How a small helical binder meets a DUF5343 domain-containing protein

The most distinctive feature of this site is an arginine late in the target's chain, on a helix where it stands beside two alanines. Lysines lie elsewhere on the same surface, along with greasy patches formed by leucines. The target is a DUF5343 domain-containing protein from Bacillota, and the sequence shown may be only one domain of it. The binder is a 67-residue minibinder made of short helices. Structures and binding effects alike were calculated here; none was measured in a laboratory.

Target sequence: MAVTRNFDYPSFSTLSLETFLKSAAEARPNRVDLTYLTEFVGLPAKNADLLLSGLLTLGFINSDGGVTMEGRLAVSDQTRPSAFGSAFTRVYGEMLVVLLENDEFNLDQVHQFLDARTDLKLSGRQKVAAVFRYLLLNGDREDIKARFSQKKCFAT

Starting binder sequence: SVSEAILEALAEAYESKGPEDGILLVYGYLGDDLDDETLERFLKHLDPDHAKKLRAQLKKVKEEDAQ

Structure prediction before any mutation:
């Protein structure tokens, strides 16, 4: 998962994300870069690099590390579900995942999509699927359902 | 540097959800922190039969990645 070739899908550890969010909720940084993640938050360099790339893909930081409005919403407990829901639907919309309507969580289709559309090996697909599931479970369920229902309508 | 408190909480979540989600839970949460030492520390918190199953699953992932 090199920074120079970013896949569409984040694959950072959710421990790294939770560690960052806990720290950022207190520190309220205006900018997040590798130094912030490794020295202030305390993440190992590889974990920090993957998280930084993922924060960019999720739209929580811009290309120079400046925290976006969505990033501000994501670091606050009160608005995080909305920020996660918005990022989830934007990042994973191309998967055409119609099974995420609260009563079933079908990772088999996520795995099949990743296997068909990416060069990820099994461990990489597991990591991507884990972030997918994390955002879905911690995102605003009504918001996610409504946005995916709109996509399903056009697809079906 | 994953704390024992985190590993214990993860093991409790693993035991409550069952082995079907075990790989996703461990890979997703620990990610690149999952080395041999961390795995052994984590497995000590699991039921021995579940620990054996998880080892086999992780070995399969490593074998598939090597191909």
């Amino acid at each position: 998962m090199a920074v120079t070739r970013n896949f569409d899908y984040p694959s950072f550890s959710t421990l790294s994300l939770e560690t960052f969010l806990k720290s950022a909720a207190e520190a309220r940084p205006n900018r997040v870069d590798l130094t912030y993640l490794t020295e202030f938050v305390g993440l190992p360099a590889k974990n920090a690099d993957l998280l930084l790339s993922g924060l960019l893909t999720l739209g929580f930081i811009n290309s120079d590390g400046g925290v976006t409005m969505e990033g501000r919403l994501a670091v606050s407990d009160q608005t995080r579900p909305s920020a996660f829901g918005s990022a989830f639907t934007r990042v994973y919309g191309e998967m055409l995942v119609v099974l995420l309507e609260n009563d079933e969580f079908n990772l088999d289709q996520v795995h099949q999509f990743l296997d068909a559309r990416t060069d990820l090996k099994l461990s990489g697909r597991q990591k991507v699927a884990a972030v997918f599931r994390y955002l879905l479970l911690n995102g605003d369920r009504e918001d996610i359902k409504a946005r995916f229902s709109q996509k399903k309508c056009f697809a079906t | 540097s994953v704390s024992e408190a985190i590993l214990e909480a993860l093991a409790e979540a693993y035991e409550s959800k069952g082995p079907e989600d075990g790989i996703l839970l461990v890979y997703g949460y620990l990610g690149d922190d999952l080395d041999d030492e961390t795995l052994e520390r984590f497995l000590k918190h699991l039921d021995p039969d579940h620990a054996k199953k998880l080892r086999a699953q992780l070995k399969k992932v490593k074998e598939e990645d090597a191909q």

That arginine is Arg133 of the target. In the starting design, the binder's Asp21 formed a salt bridge with it, while Leu24 packed against it and against target Leu107, Ala129 and Ala130. Each design below changed the baseline, meaning the best design so far, and replaced it only if its predicted binding was better.

The first design carried Ile6Phe. Ile6, on the binder's first helix, made only slight contact with target Leu15. Under Ile6Phe, predicted affinity for the target went down, so the baseline stayed. The modelled pose was too uncertain to show where Phe6 went. The larger ring may simply have fitted poorly in a spot where isoleucine had little contact to build on.

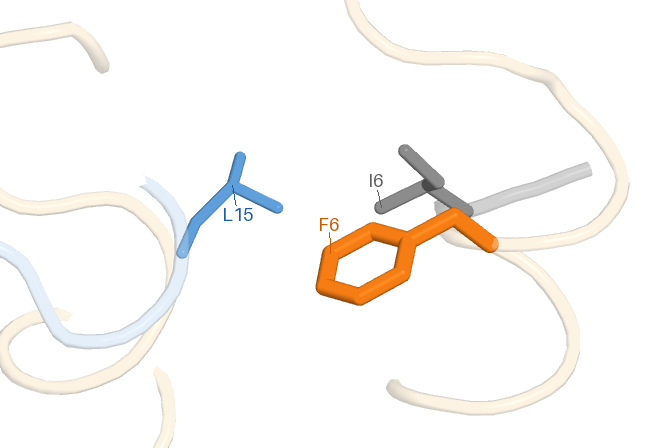
Close-up of Ile6Phe near target Leu15, with the old side chain in gray, the new one in orange and the target in blue. In every panel, a dashed line is a polar contact in that particular model; the discussion ignores those that don't recur across predictions.

The next design combined Ile6Leu + Asp33Gln + Asp65Lys. Asp33 hydrogen-bonded to target Asn47. Asp65, on the last helix, packed on target Lys121 and Ser123 and hydrogen-bonded around Lys121, Leu122 and Ser123. Owing to the three mutations, the complex was predicted to weaken sharply, and the baseline stayed. No reliable pose emerged. Lys65 would place a positive charge near the target's Lys121, a likely source of repulsion, though the trio cannot be separated.

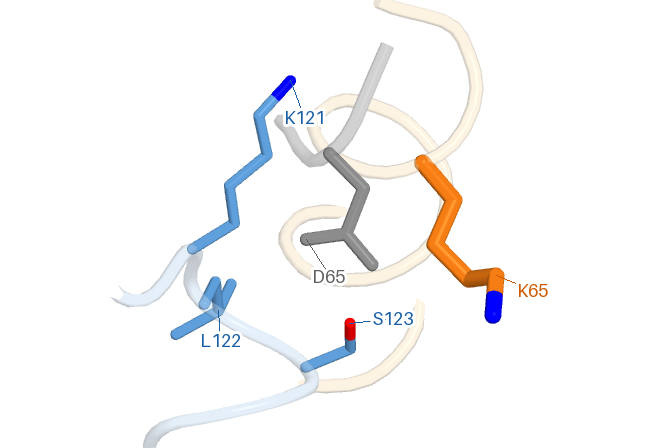
Close-up of Asp65Lys with target Lys121, Leu122 and Ser123.

Then came Glu20Asn + Leu24Thr + Val61Ile. Glu20 had no steady target contact, Leu24 packed around Leu107, Ala129, Ala130 and Arg133, and Val61 packed on target Leu122 and Ser123. This variant was predicted to bind the target more tightly than the baseline, and all three mutations were carried forward. Thr24 kept the two alanines and gained a hydrogen bond to target Gln126, while Ile61 held the same contacts as valine. Threonine's hydroxyl probably suited the polar glutamine, but the credit belongs to the group.

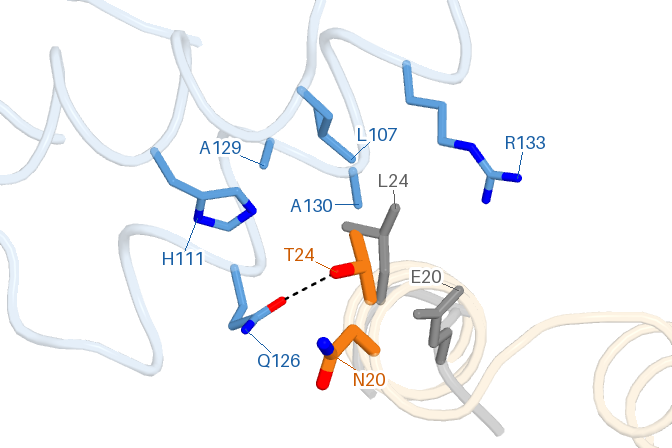
Close-up of Leu24Thr and Glu20Asn with target Leu107, His111, Gln126, Ala129, Ala130 and Arg133.

On this new baseline, the next design tried Asp21Phe + Leu25Ala + Tyr29Asp. Asp21 and Leu25 each touched Arg133 only lightly. Tyr29 packed on target Thr14 and Leu15, paired backbone to backbone with Leu15, and hydrogen-bonded to Glu18. Predicted effect on affinity: strongly detrimental, so none was kept. The new contacts could not be read with confidence. Asp29 would bring negative charge towards the target's Glu18, which may have contributed.

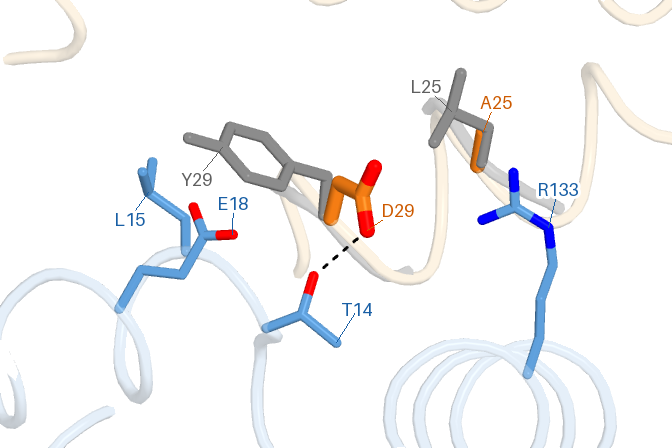
Close-up of Tyr29Asp and Leu25Ala with target Thr14, Leu15, Glu18 and Arg133.

Phe42Leu followed as a single mutation on the third helix, where Phe42 had no steady target contact. It seemed, by prediction, to help binding by a wide margin, and Leu42 joined the baseline. Leu42 did not touch the target either. Elsewhere, Asn20 gained a hydrogen bond to target Asp108, and Asp21 packed on Leu107 but also sat close to the like-charged Asp108. Any benefit was presumably indirect, and the contacts do not explain its size.

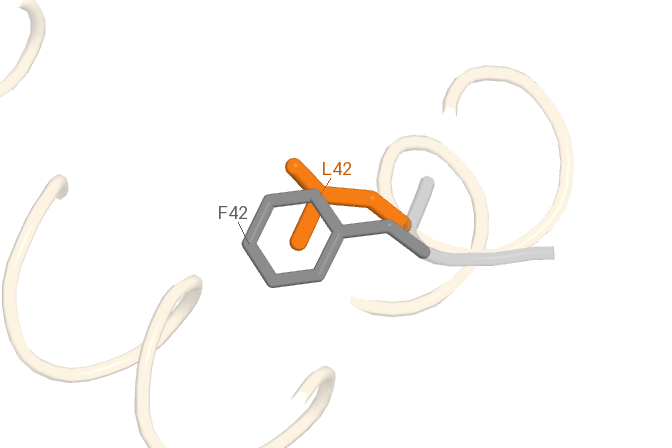
Close-up of Phe42Leu, with no target residue close enough to be drawn.

Tyr29Val was tested alone next, replacing the tyrosine that met Thr14, Leu15 and Glu18. Relative to the baseline, it was predicted to make a far poorer binder, so Tyr29 stayed. Val29 kept the backbone pairing with Leu15 but lost the side-chain packing and the hydrogen bond to Glu18. The binder's Val2 moved onto Leu15, evidently without making up the loss. Valine has neither an aromatic ring nor a hydroxyl, which plausibly explains the drop.

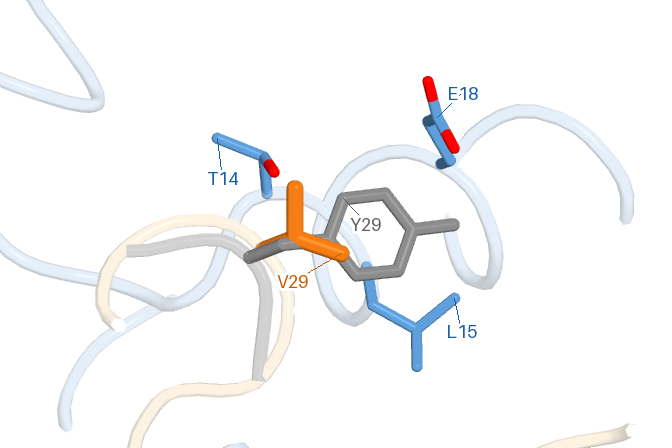
Close-up of Tyr29Val with target Thr14, Leu15 and Glu18.

The same valine returned in Asp21Glu + Tyr29Val + Asp49Ala. Asp21 packed on Leu107 near Asp108, and Asp49 had no steady target contact. Under this trio, predicted affinity went down, and the baseline held. Glu21 did form a salt bridge with Arg133, and Val2 and Ile6 both packed on Leu15. Losing the tyrosine's side-chain contacts may have outweighed those gains, in line with the previous design.

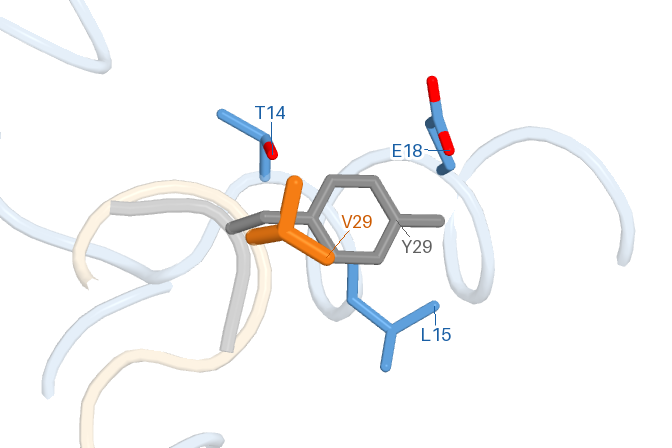
Close-up of Tyr29Val, from the design that also carried Asp21Glu and Asp49Ala, with target Thr14, Leu15 and Glu18.

Ile23Leu was a subtler swap on the second helix, where Ile23 packed on Gln126. Owing to it, the complex was predicted to weaken, and isoleucine stayed. Leu23 packed on the same glutamine, so the contacts do not account for the result. The different branching of the two side chains might matter, but nothing here shows how.

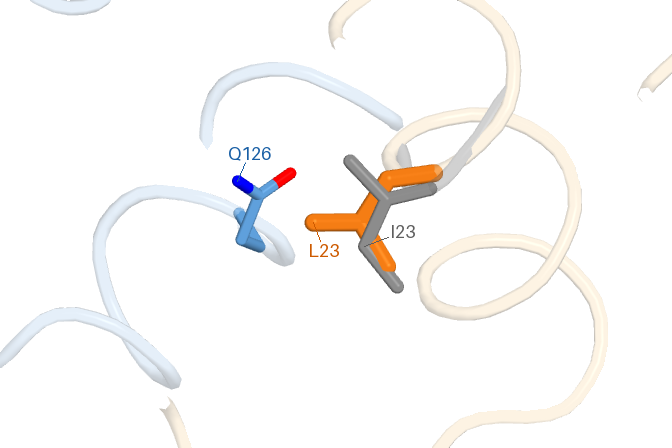
Close-up of Ile23Leu with target Gln126.

Another design joined Leu25Phe + Tyr29Lys + Ile61Val. Leu25 packed on Arg133, Tyr29 held its usual place, and Ile61 packed on Leu122 and Ser123. The variant was predicted to bind the target much less tightly than the baseline, which remained unchanged. Lys29 kept the backbone pairing, packed on Leu15 and made a salt bridge with Glu18, while Phe25 barely met Arg133. Sensible charge pairing was therefore not enough for the group, perhaps because the tyrosine's aromatic ring was gone.

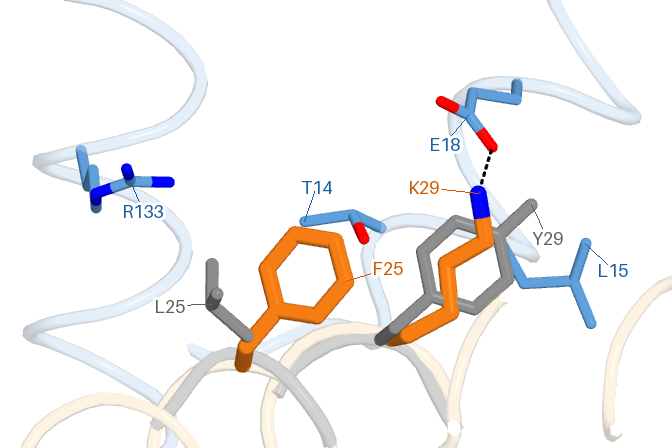
Close-up of Tyr29Lys and Leu25Phe with target Thr14, Leu15, Glu18 and Arg133.

Tyr27Thr came next. One turn or so before Tyr29, Tyr27 packed on target Ser123, Gln126 and Lys127. Predicted effect on affinity: detrimental, so the tyrosine stayed. Thr27 kept only a faint contact with Gln126, although Asp65's side chain gained hydrogen bonds to the backbones of Leu122 and Ser123. Threonine was probably too small to cover the surface that tyrosine had covered.

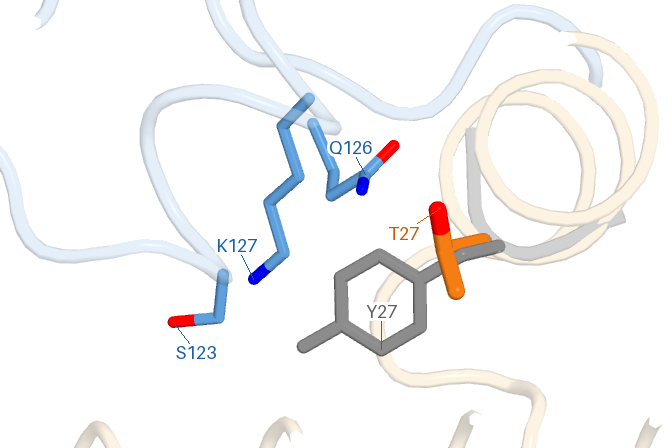
Close-up of Tyr27Thr with target Ser123, Gln126 and Lys127.

Thr24Tyr + Leu25Tyr + Asp32Trp changed three contacting residues together. Thr24 packed on Leu107 and the alanines and hydrogen-bonded to His111 and Gln126; Leu25 packed on Arg133; and Asp32 made salt bridges with Lys46 and Lys127. Together they seemed, by prediction, to hurt binding badly, and none was kept. Tyr24 still packed but lost its hydrogen bonds, while Tyr25 and Trp32 had no steady contact. Tryptophan carries no charge to offer the two lysines, a likely part of the cost.

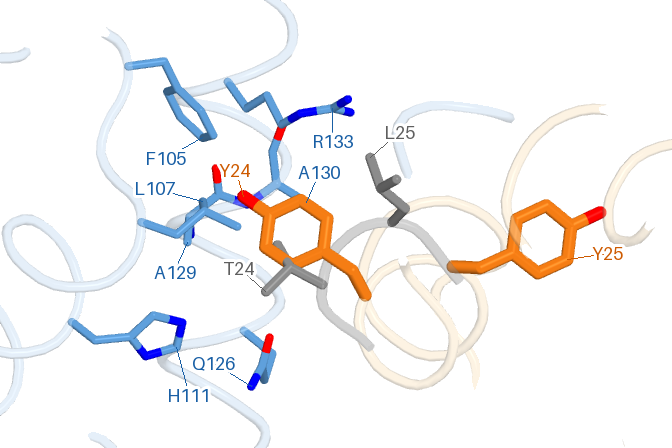
Close-up of Thr24Tyr and Leu25Tyr with target Phe105, Leu107, His111, Gln126, Ala129, Ala130 and Arg133.

Tyr27Arg + Ile61Val + Glu64Ser returned to the surface around Ser123. Here Glu64 packed on Leu122 and formed a salt bridge with target Arg125. Relative to the baseline, the trio was predicted to make a far poorer binder, and it was dropped. Arg27 hydrogen-bonded to Gln126 but sat close to Lys127, and Ser64 could not keep the salt bridge. Like charges at Lys127 probably hurt, though the share of each mutation is unknown.

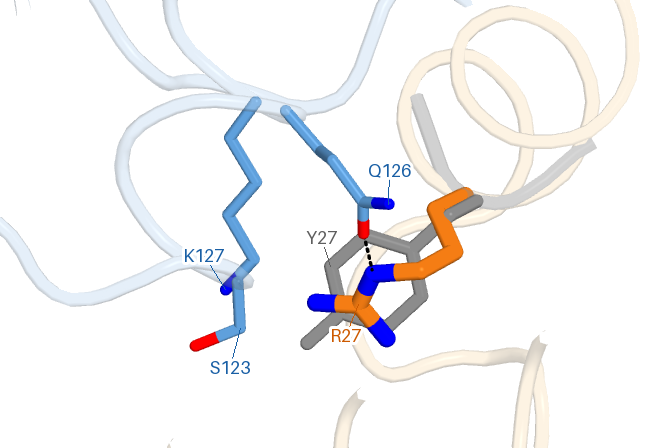
Close-up of Tyr27Arg with target Ser123, Gln126 and Lys127.

Gly31Phe filled a loop position where glycine made slight contact with target Ser13. Under Gly31Phe, predicted affinity went down, and glycine stayed. Phe31 packed on Phe12, Ser13, Leu50 and Lys127, yet Asp32 lost its salt bridge with Lys127. The bulky ring may have disturbed that charge pairing, so extra contact did not mean better predicted binding.

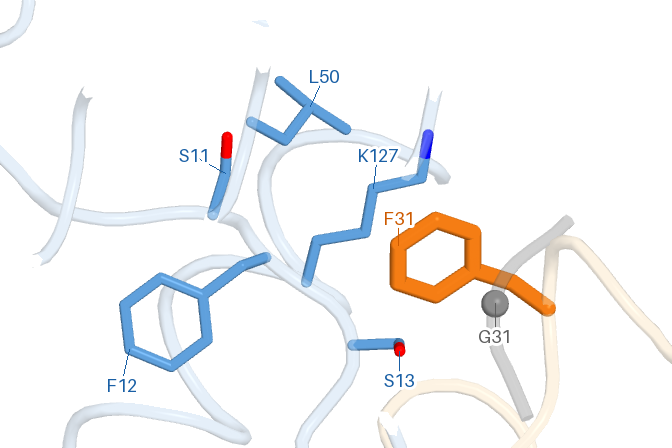
Close-up of Gly31Phe with target Ser11, Phe12, Ser13, Leu50 and Lys127.

Tyr27Asp + Leu30Asp + Lys60Ala followed. Tyr27 had its familiar contacts, Leu30 lightly touched Ser13 and Leu15, and Lys60 lightly touched Leu122. Owing to these mutations, the complex was predicted to weaken greatly, and the baseline stayed. The pose was unclear. Charged Asp30 would be a poor match for greasy Leu15, one possible factor among three.

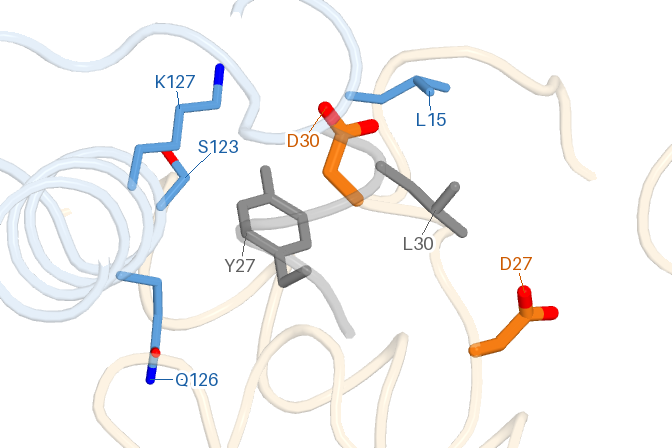
Close-up of Tyr27Asp and Leu30Asp, laid onto the earlier design's pose, with target Leu15, Ser123, Gln126 and Lys127.

Glu8Ala + Tyr29Val + Glu64Ala was next. Glu8 had no steady target contact, while Tyr29 and Glu64 kept the roles already described. This variant was predicted to bind far less tightly than the baseline, and it was set aside. Ala64 still packed on Leu122 but had no charge for Arg125, and Val29 kept only its backbone pairing. Both losses fit the drop, without showing how it divides.

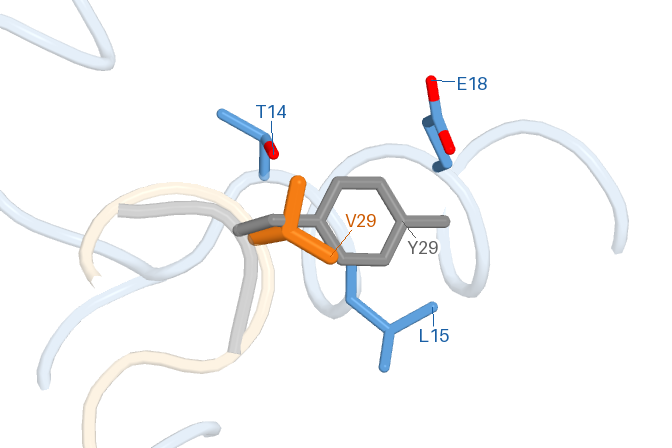
Close-up of Tyr29Val, from the design that also carried Glu8Ala and Glu64Ala, with target Thr14, Leu15 and Glu18.

Lys17Leu + Asp21Glu + Asp49Ala left Tyr29 in place. Lys17 sat close to the like-charged Arg133, Asp21 lay near Asp108, and Asp49 touched nothing steadily. Predicted effect on affinity: beneficial, and all three entered the baseline. Glu21 packed on Leu107 and Arg133 and formed a salt bridge with Arg133, while Leu17 only brushed that arginine. Removing one positive charge and pairing another probably helped, though the mutations were not tested singly.

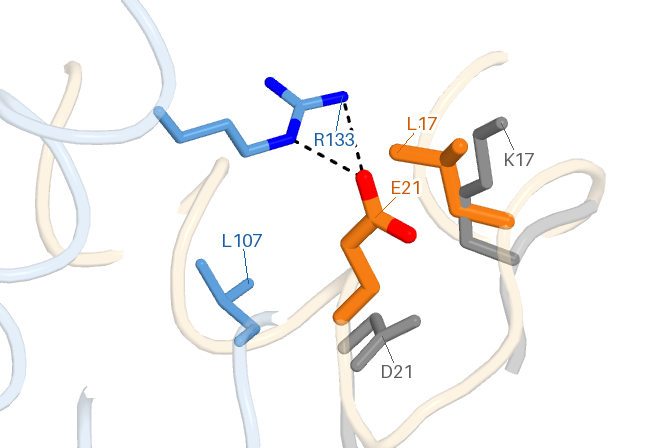
Close-up of Asp21Glu and Lys17Leu with target Leu107 and Arg133.

On that baseline, Glu8Ala + Tyr29Val + Glu64Ala was tried again. Tyr29 now packed on Glu18 as well as Thr14 and Leu15, and Glu64 packed on Leu122 without its earlier salt bridge. The trio seemed, by prediction, to hurt binding, and the baseline stood. Val29 again kept only the backbone pairing, while Ala64 still packed on Leu122. The lost tyrosine contacts are the likeliest reason.

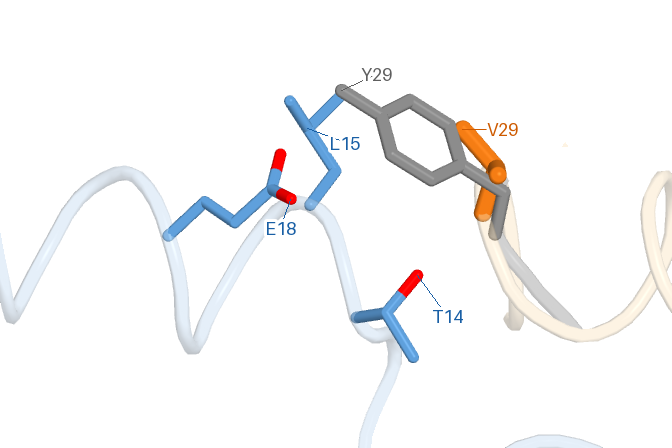
Close-up of Tyr29Val, from the second design with Glu8Ala and Glu64Ala, with target Thr14, Leu15 and Glu18.

The best design overall was therefore the one that brought in Leu17, Glu21 and Ala49, on top of Asn20, Thr24, Leu42 and Ile61. Its predicted binding was far better than that of the starting design.

Final binder sequence: SVSEAILEALAEAYESLGPNEGITLVYGYLGDDLDDETLERLLKHLDPAHAKKLRAQLKKIKEEDAQ

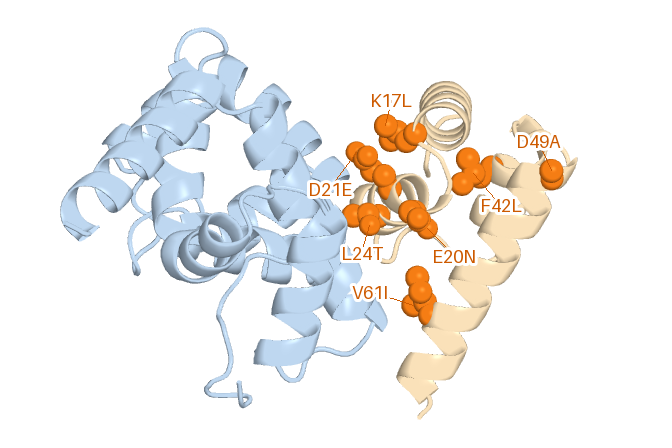
The whole final complex, with the target in pale blue, the binder in pale orange and the side chains that differ from the start as orange spheres.

What does this target want from a binder? The predictions most clearly favor tyrosine at binder position 29, where it meets Thr14, Leu15 and Glu18. Valine alone was costly, and aspartate and lysine appeared only in groups that did worse. Tyrosine also looks best at 27, against Ser123, Gln126 and Lys127: threonine alone was worse, and arginine and aspartate fell in losing groups.

Near Arg133, the predictions favor an acid at 21, with glutamate the better-supported choice, and no positive charge at 17. That advice rests on grouped mutations. At 24, a small side chain with a hydroxyl, able to reach Gln126 and His111, did better in its group than bulky tyrosine did in another. Aspartates at 32, 33 and 65 suit Lys46 and Lys127, Asn47, and the stretch from Lys121 to Ser123, respectively; their replacements were tried only in losing groups. Isoleucine at 61 and glutamate at 64 pack on Leu122, but neither was tested alone.

Things to avoid include a bulky ring at 31, leucine in place of isoleucine at 23, and phenylalanine at 6. Leucine at 42 is worth keeping although it lies off the interface, a reminder that contacts alone do not explain every prediction.